The nanobody covered a largely helical, acidic surface of its target, a DUF2442 domain-containing protein from Treponema. Aspartates and glutamates lay there among small alanines and a few larger hydrophobic side chains, facing all three of the binder's CDR loops and part of its framework.

Target sequence: MIYPTEVQYLHDYELLITFSNGEKRVYDGQDDITQGIFTQLKNKAFFARARIERGTVVWNDELDIAPEALYAESVLCTE

Starting nanobody: QVKLEESGGGLVQAGGSLRLSCAASERTDNIKAMAWFRQAPGAEREFVAVIKWIRDITYYADSVKGRFTISRDNAKVTVYLQMNNLKREDTAVYFCAVMVLRESGGSIRYRAYWGQGTQVTVSS

Computed backbone of the complex, before any changes:
């Protein structure tokens, strides 16, 4: 089962995520900030607080993204 | 709860084509993305393709790139997977997933929901 193990804020609404299979991927959250409760993440200082909690990327008790979505919607970072 | 129904699987000769379909319940008006995964016997489920709902951005696993195309029908919450030049390695149960904003336990979260799967078998 692939799940995130580390997350780092890059810039704008982009996160660098390390997954349990060793891959590093860039997740673009630009679409997320336009939808529902996720509009709170328009504040980049808040967006940058992304962390690993409960086996996934979390901003608070109400805002997280399923591990499968993080993996499927990210792009492998090849340098 | 989101219900997904896959269809279009079957038996096909190597080099052939299949088109999979997956329909989500009409109650899912906060869709972020839909995706296909597959699982061969004895293997872990692996990513195949995704389409992001807002901007139609698509990503593919390297193993299917150039052969498979994901697409959607905006009027119906439906995603398709056109599979061309099929190989024996493509034999698997194909699962549809939908990623949505969903209320759960007094909070709203970005969740993935899965279909029951449809079998694709590629013979030589």
């Amino acid at each position: 089962m692939i799940y995130p193990t580390e997350v780092q804020y890059l810039h704008d609404y982009e996160l660098l995520i390390t997954f349990s299979n060793g891959e590093k991927r860039v997740y673009d959250g630009q679409d997320d900030i336009t939808q529902g409760i996720f509009t709170q993440l328009k504040n980049k200082a808040f967006f940058a607080r992304a962390r690993i909690e409960r086996g996934t990327v979390v901003w608070n008790d109400e805002l997280d993204i399923a591990p499968e979505a993080l993996y499927a919607e990210s792009v492998l970072c090849t340098e | 709860q989101v219900k997904l129904e896959e269809s279009g699987g079957g038996l096909v000769q190597a080099g052939g084509s299949l088109r999979l379909s997956c329909a989500a319940s009409e109650r899912t008006d906060n869709i972020k993305a839909m995706a296909w995964f597959r699982q061969a016997p004895g293997a872990e489920r692996e990513f195949v393709a995704v389409i992001k709902w807002i901007r139609d951005i698509t990503y593919y696993a390297d193993s299917v790139k150039g052969r498979f195309t994901i697409s959607r029908d905006n009027a119906k919450v439906t995603v398709y997977l056109q599979m061309n030049n099929l190989k024996r390695e493509d034999t698997a149960v194909y699962f549809c997933a939908v990623m949505v904003l969903r209320e759960s336990g007094g909070s709203i979260r970005y969740r993935a929901y899965w279909g029951q799967g449809t079998q694709v078998t590629v013979s030589s």

Every structure and outcome here was computed, with each verdict resting on a model's assessment of a predicted interface and not on an experiment. Each design added one binder mutation to the parent sequence, meaning the best one found up to that point. Residues are numbered sequentially along each chain, without an antibody numbering scheme.

## Design 1: position 110

Changing tyrosine 110 to leucine in CDR3 sent computed binding sharply down. The tyrosine had rested against target Ile65 and Ala69 and hydrogen-bonded to Glu73, while its backbone paired with those of Asp64 and Ala66. Leucine could not supply the side-chain hydrogen bond, but the variant had no reliable pose, so the cause remained uncertain.

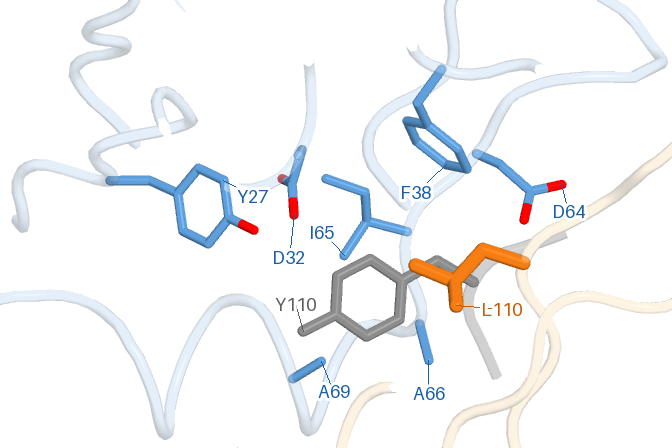
Tyrosine 110 (gray) to leucine (orange), with target residues including Asp64, Ile65, Ala66 and Ala69 in blue. Dashes in these pictures mark polar contacts in a single prediction; some don't hold up in repeat predictions, and the text doesn't count them.

## Design 2: position 32

The mutation of lysine 32 to arginine in CDR1 left computed binding about level, and the parent sequence stayed. Both side chains formed a salt bridge with target Asp32 and touched Gln35, suggesting that either long, positive residue could serve.

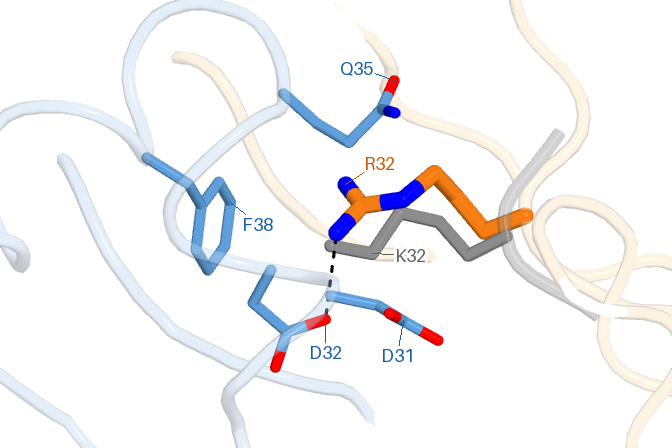
Lysine 32 to arginine, with target Asp31, Asp32, Gln35 and Phe38.

## Design 3: position 101

With leucine 101 changed to aspartate in CDR3, computed binding went down. The leucine had lain against target Gln35 and Phe38, whereas the variant could not be placed with confidence. A carboxylate was probably a poor substitute for hydrocarbon beside an aromatic ring, especially on an acidic surface.

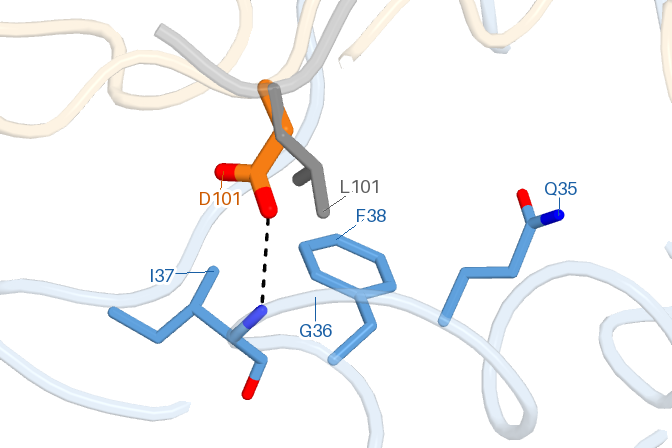
Leucine 101 to aspartate, with target Gln35, Gly36, Ile37 and Phe38.

## Design 4: position 33

Mutating alanine 33 to serine in CDR1 raised computed binding, and this design became the parent sequence. Alanine had simply touched target Glu73; serine kept that contact and added a hydrogen bond. Nearby, binder Lys32 left target Gln35, reached Ala69 and Glu73, and hydrogen-bonded to Tyr27, while CDR3 lost contacts with Glu62 and Asp64. A small hydroxyl beside the carboxylate plausibly helped seat CDR1.

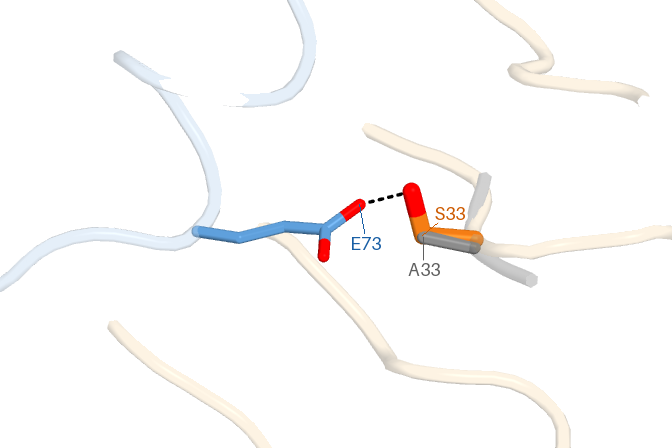
Alanine 33 to serine, with target Glu73.

## Design 5: position 54

Isoleucine 54 to lysine, in CDR2, brought computed binding down. Isoleucine had packed against target Asp31 and Gln35, but lysine only grazed Thr34 and Gln35. The new charge found no salt bridge despite the acidic surroundings, so the mutation apparently gave up packing for little return.

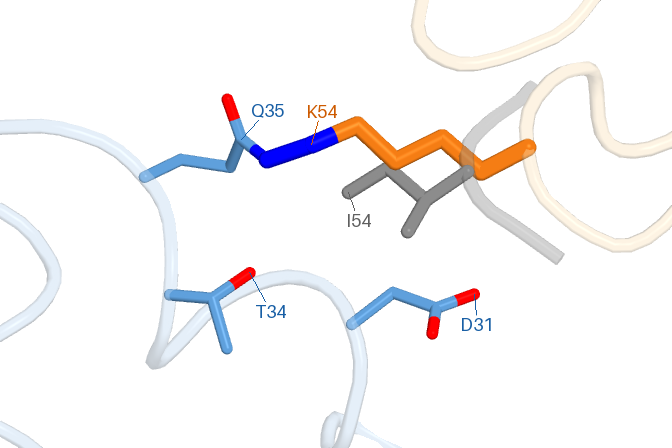
Isoleucine 54 to lysine, with target Asp31, Thr34 and Gln35.

## Design 6: position 110

Tyrosine 110 to leucine was tried again, now alongside Ser33, and computed binding fell. In this parent sequence, tyrosine touched target Phe38 and Ile65 and paired with the Ala66 backbone. Leucine lost Phe38 but added Ala69 and a backbone hydrogen bond to Asp64. Binder Lys32, Ser33 and Phe47 each lost some packing, while Lys52 gained a salt bridge to target Glu73. These mixed changes did not clearly explain the decline.

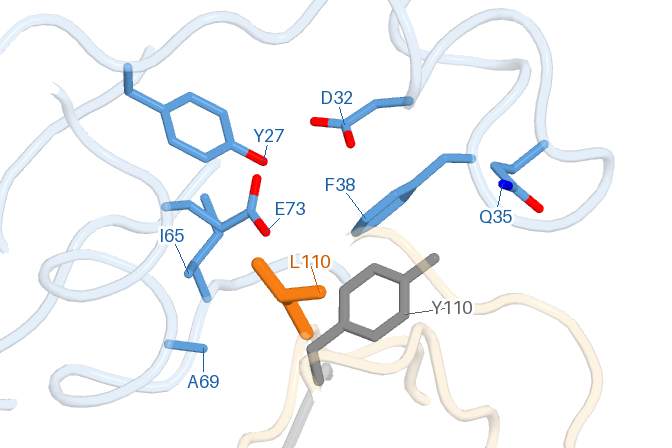
Tyrosine 110 to leucine, with target residues including Phe38, Ile65, Ala69 and Glu73.

## Design 7: position 59

After the mutation of tyrosine 59 to tryptophan in CDR2, computed binding dropped steeply. Tyrosine had sat against target Glu73 and Val75. The larger indole may not have fitted there, although no dependable pose was available to show it.

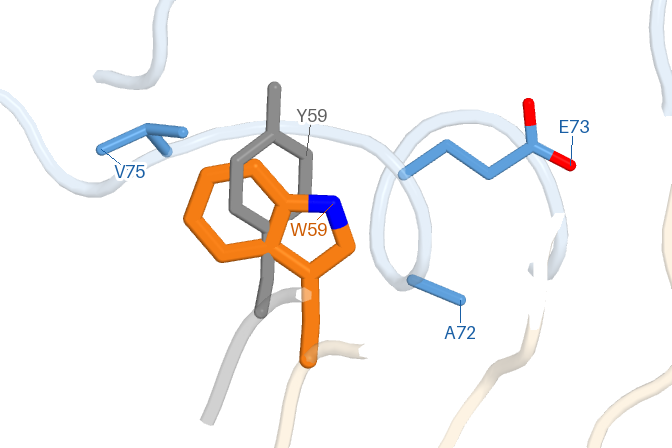
Tyrosine 59 to tryptophan, with target Ala72, Glu73 and Val75.

## Design 8: position 110

Changing tyrosine 110 to lysine made little difference to computed binding, and the mutation was not kept. Lysine gave up target Phe38 but formed salt bridges with Asp32 and Glu73 and a hydrogen bond to Tyr27. Meanwhile, binder Lys32 lost its own bonds to target Tyr27 and Asp32. The two lysines seemed to compete for partners, so the new interactions largely replaced existing ones.

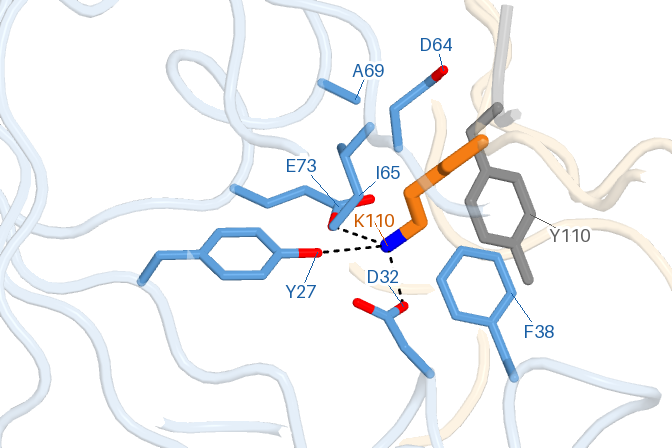
Tyrosine 110 to lysine, with target residues including Tyr27, Asp32 and Glu73.

## Design 9: position 110

Tyrosine 110 to glycine drove computed binding far up and joined Ser33 in the parent sequence. The ring's packing against target Phe38 and Ile65 disappeared, and backbone hydrogen bonding moved from Ala66 to Asp64. Binder Met99, Ser107 and Ile108 gained contacts with target Glu68, Glu62 and Phe38, respectively. Since leucine had hurt and lysine had been neutral, removing the ring was not enough; glycine's backbone freedom may have let CDR3 settle more favorably.

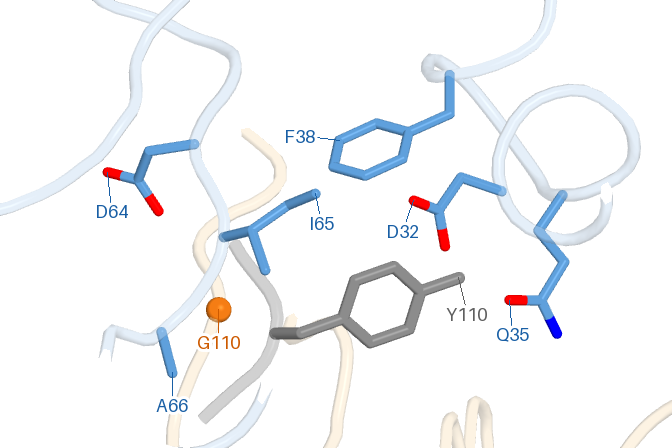
Tyrosine 110 to glycine, with target residues including Phe38, Asp64, Ile65 and Ala66.

## Design 10: position 33

When serine 33 was changed to arginine, computed binding plunged. Serine had hydrogen-bonded to target Glu73, and arginine might in principle have paired with that acid, yet no convincing complex emerged. Lack of room probably outweighed the complementary charge.

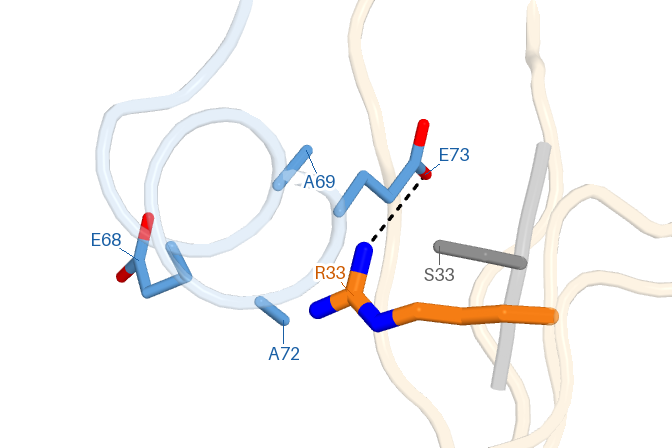
Serine 33 to arginine, with target Glu68, Ala69, Ala72 and Glu73.

## Design 11: position 112

Alanine 112 to arginine, in CDR3, took computed binding a long way down. The alanine had nestled against target Glu68, and the variant's placement was uncertain. A contact close enough for a methyl group may have left no space for arginine, even next to an acid.

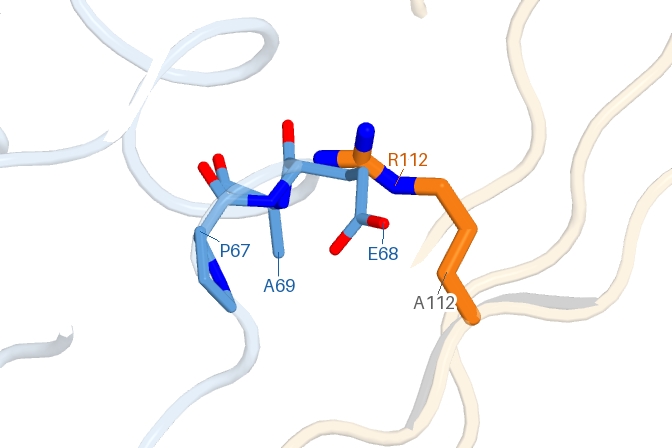
Alanine 112 to arginine in superposition, with target Pro67, Glu68 and Ala69.

## Design 12: position 33

Mutating serine 33 to tryptophan caused a large fall in computed binding. Serine's close fit against target Glu73 gave way to a model with no trustworthy pose. Two chemically different large residues had now fared badly here, which pointed to size as the likely constraint.

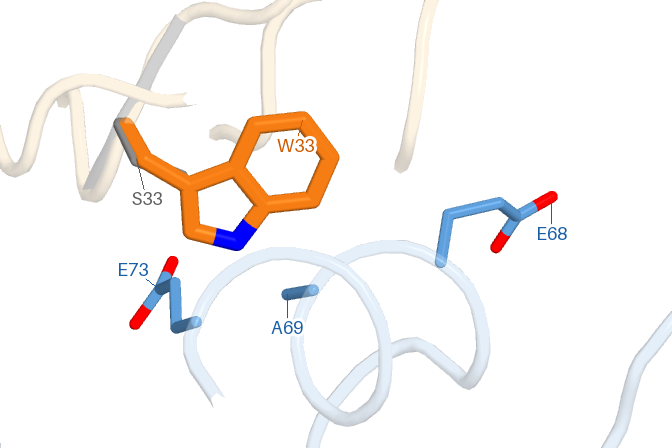
Serine 33 to tryptophan in superposition, with target Glu68, Ala69 and Glu73.

## Design 13: position 108

With isoleucine 108 changed to glycine in CDR3, computed binding went up, and the mutation was carried forward with Ser33 and Gly110. Isoleucine had touched target Ile37 and Phe38 and paired with the Glu62 backbone; glycine made no lasting contact. Binder Arg109 also lost its bonds to target Asp61 and Asp64. The contacts did not account for the gain, though relief of loop strain was one possibility.

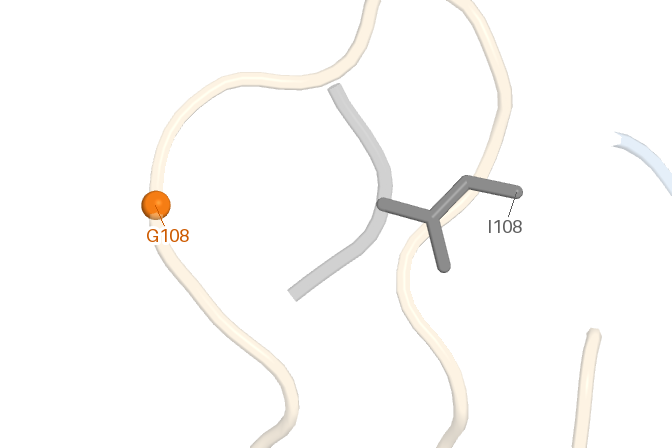
Isoleucine 108 to glycine in superposition, with no target residue near enough to draw.

## Design 14: position 32

Lysine 32 to tyrosine lowered computed binding severely. Lysine had formed salt bridges with target Asp32 and Glu73 and a hydrogen bond to Tyr27. Tyrosine still hydrogen-bonded to both acids and touched Ala69, but carried no charge, and binder Lys52 lost its salt bridge to target Asp31. Together with the earlier tolerance of arginine, this suggested that positive charge mattered at position 32.

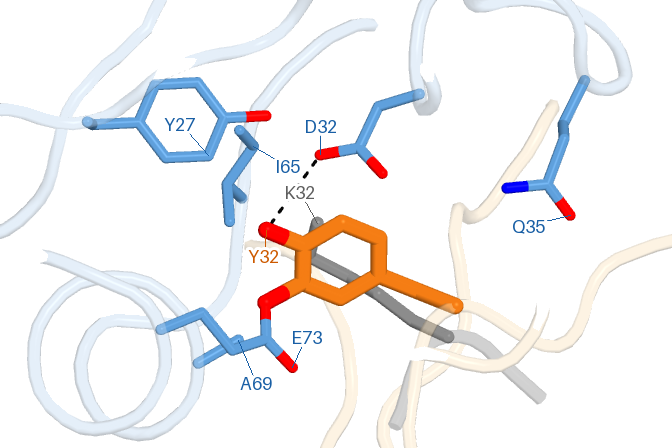
Lysine 32 to tyrosine, with target residues including Tyr27, Asp32, Ala69 and Glu73.

## Design 15: position 104

Serine 104 was changed to aspartate in CDR3, and computed binding held roughly steady, leaving the parent sequence in place. Serine had only brushed target Ile37, and aspartate found no consistent partner. The position probably lay too far toward the rim for the added charge to matter.

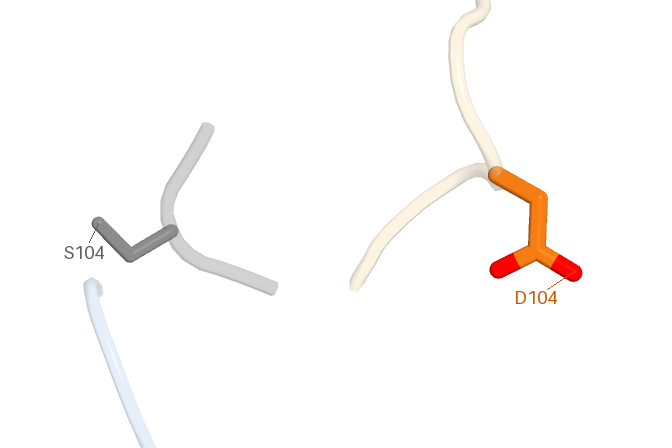
Serine 104 to aspartate in superposition, with no target residue close enough to show.

## Design 16: position 50

On changing valine 50 to tyrosine in CDR2, computed binding went down heavily. Both residues touched target Ala72 and Glu73, but with tyrosine present, binder Ser33 lost its packing against target Glu73 and binder Tyr59 lost target Val75. The bulky ring appeared to keep its own contacts at its neighbors' expense.

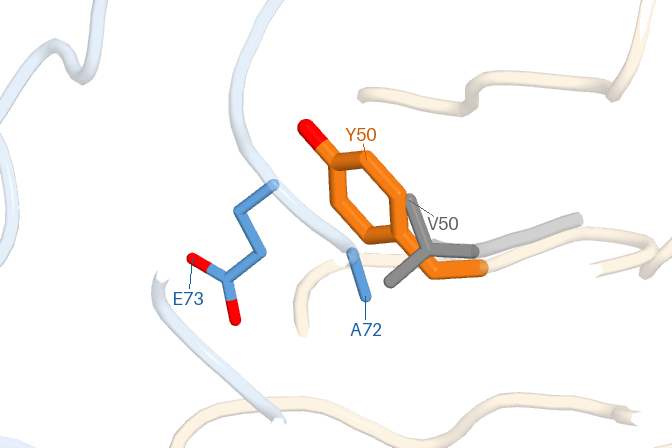
Valine 50 to tyrosine, with target Ala72 and Glu73.

## Design 17: position 102

Arginine 102 to aspartate, a charge reversal in CDR3, scarcely moved computed binding and was not retained. Arginine had hydrogen-bonded to the backbone of target Asp61 and touched Glu62, whereas aspartate had no stable contact. Other binder residues may have compensated, as Arg109 took up a bond to the Asp61 backbone and Glu103 reached target Gly36 and Ile37.

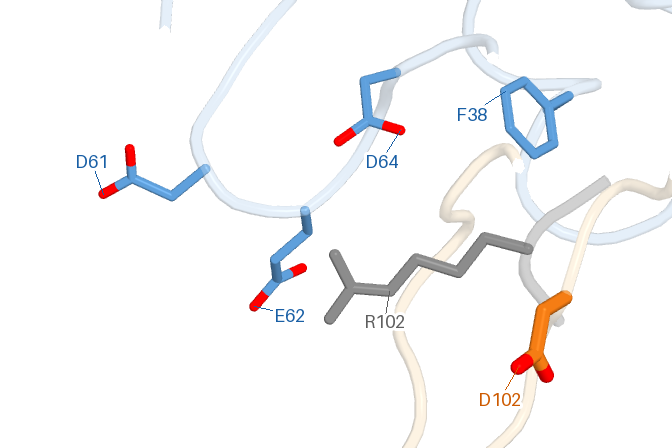
Arginine 102 to aspartate, with target Phe38, Asp61, Glu62 and Asp64.

## Design 18: position 33

Returning serine 33 to alanine sent computed binding down, so serine stayed. Alanine still touched target Glu73 but lacked the hydrogen bond. This reversal supported the idea that the hydroxyl remained useful after both glycines had entered CDR3.

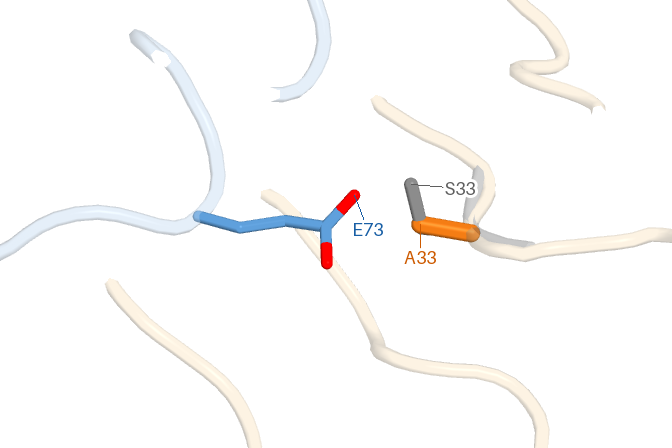
Serine 33 to alanine, with target Glu73.

## What the predictions favored

Design 13 was the best overall, combining alanine 33 to serine, isoleucine 108 to glycine and tyrosine 110 to glycine. Its computed binding stood far above that of the starting nanobody, and its interface was predicted with confidence.

Final nanobody: QVKLEESGGGLVQAGGSLRLSCAASERTDNIKSMAWFRQAPGAEREFVAVIKWIRDITYYADSVKGRFTISRDNAKVTVYLQMNNLKREDTAVYFCAVMVLRESGGSGRGRAYWGQGTQVTVSS

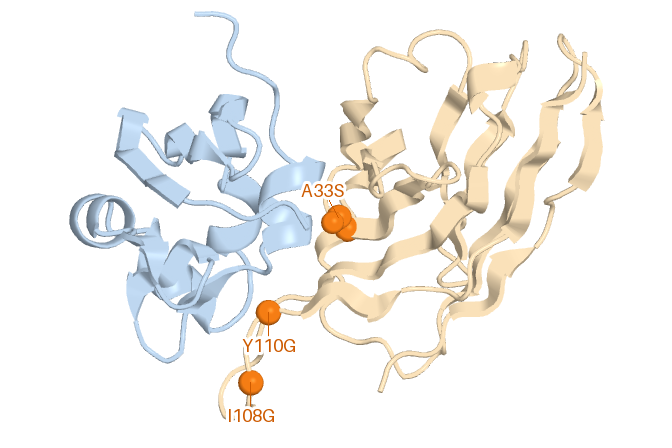
The whole final complex, with the target in pale blue, the binder in pale orange and the side chains that differ from the start as orange spheres.

The predictions favored a binder that met the target's acids with precisely placed partners. In CDR1, that meant a positive side chain at position 32, bridging target Asp32 and Glu73, and a small hydrogen-bonding serine at position 33. Binder Lys52 and Arg55 paired with target Asp31, although neither was varied.

Around these polar contacts, the preferred packing came from binder Val50 against target Ala72 and Glu73, Ile54 against Asp31 and Gln35, Tyr59 against Glu73 and Val75, Leu101 against Gln35 and Phe38, and Ala112 against Glu68. In CDR3, glycine was favored at positions 108 and 110, the latter meeting target Asp64 through its backbone, while positions 102 and 104 tolerated aspartate.

The changes to avoid, by these predictions, were added bulk at binder positions 33, 50, 59 and 112, loss of the charge at 32, leucine at 110, and charged replacements for the hydrophobic residues at 54 and 101. Acidic as the surface was, none of the mutations that introduced a new positive charge raised computed binding.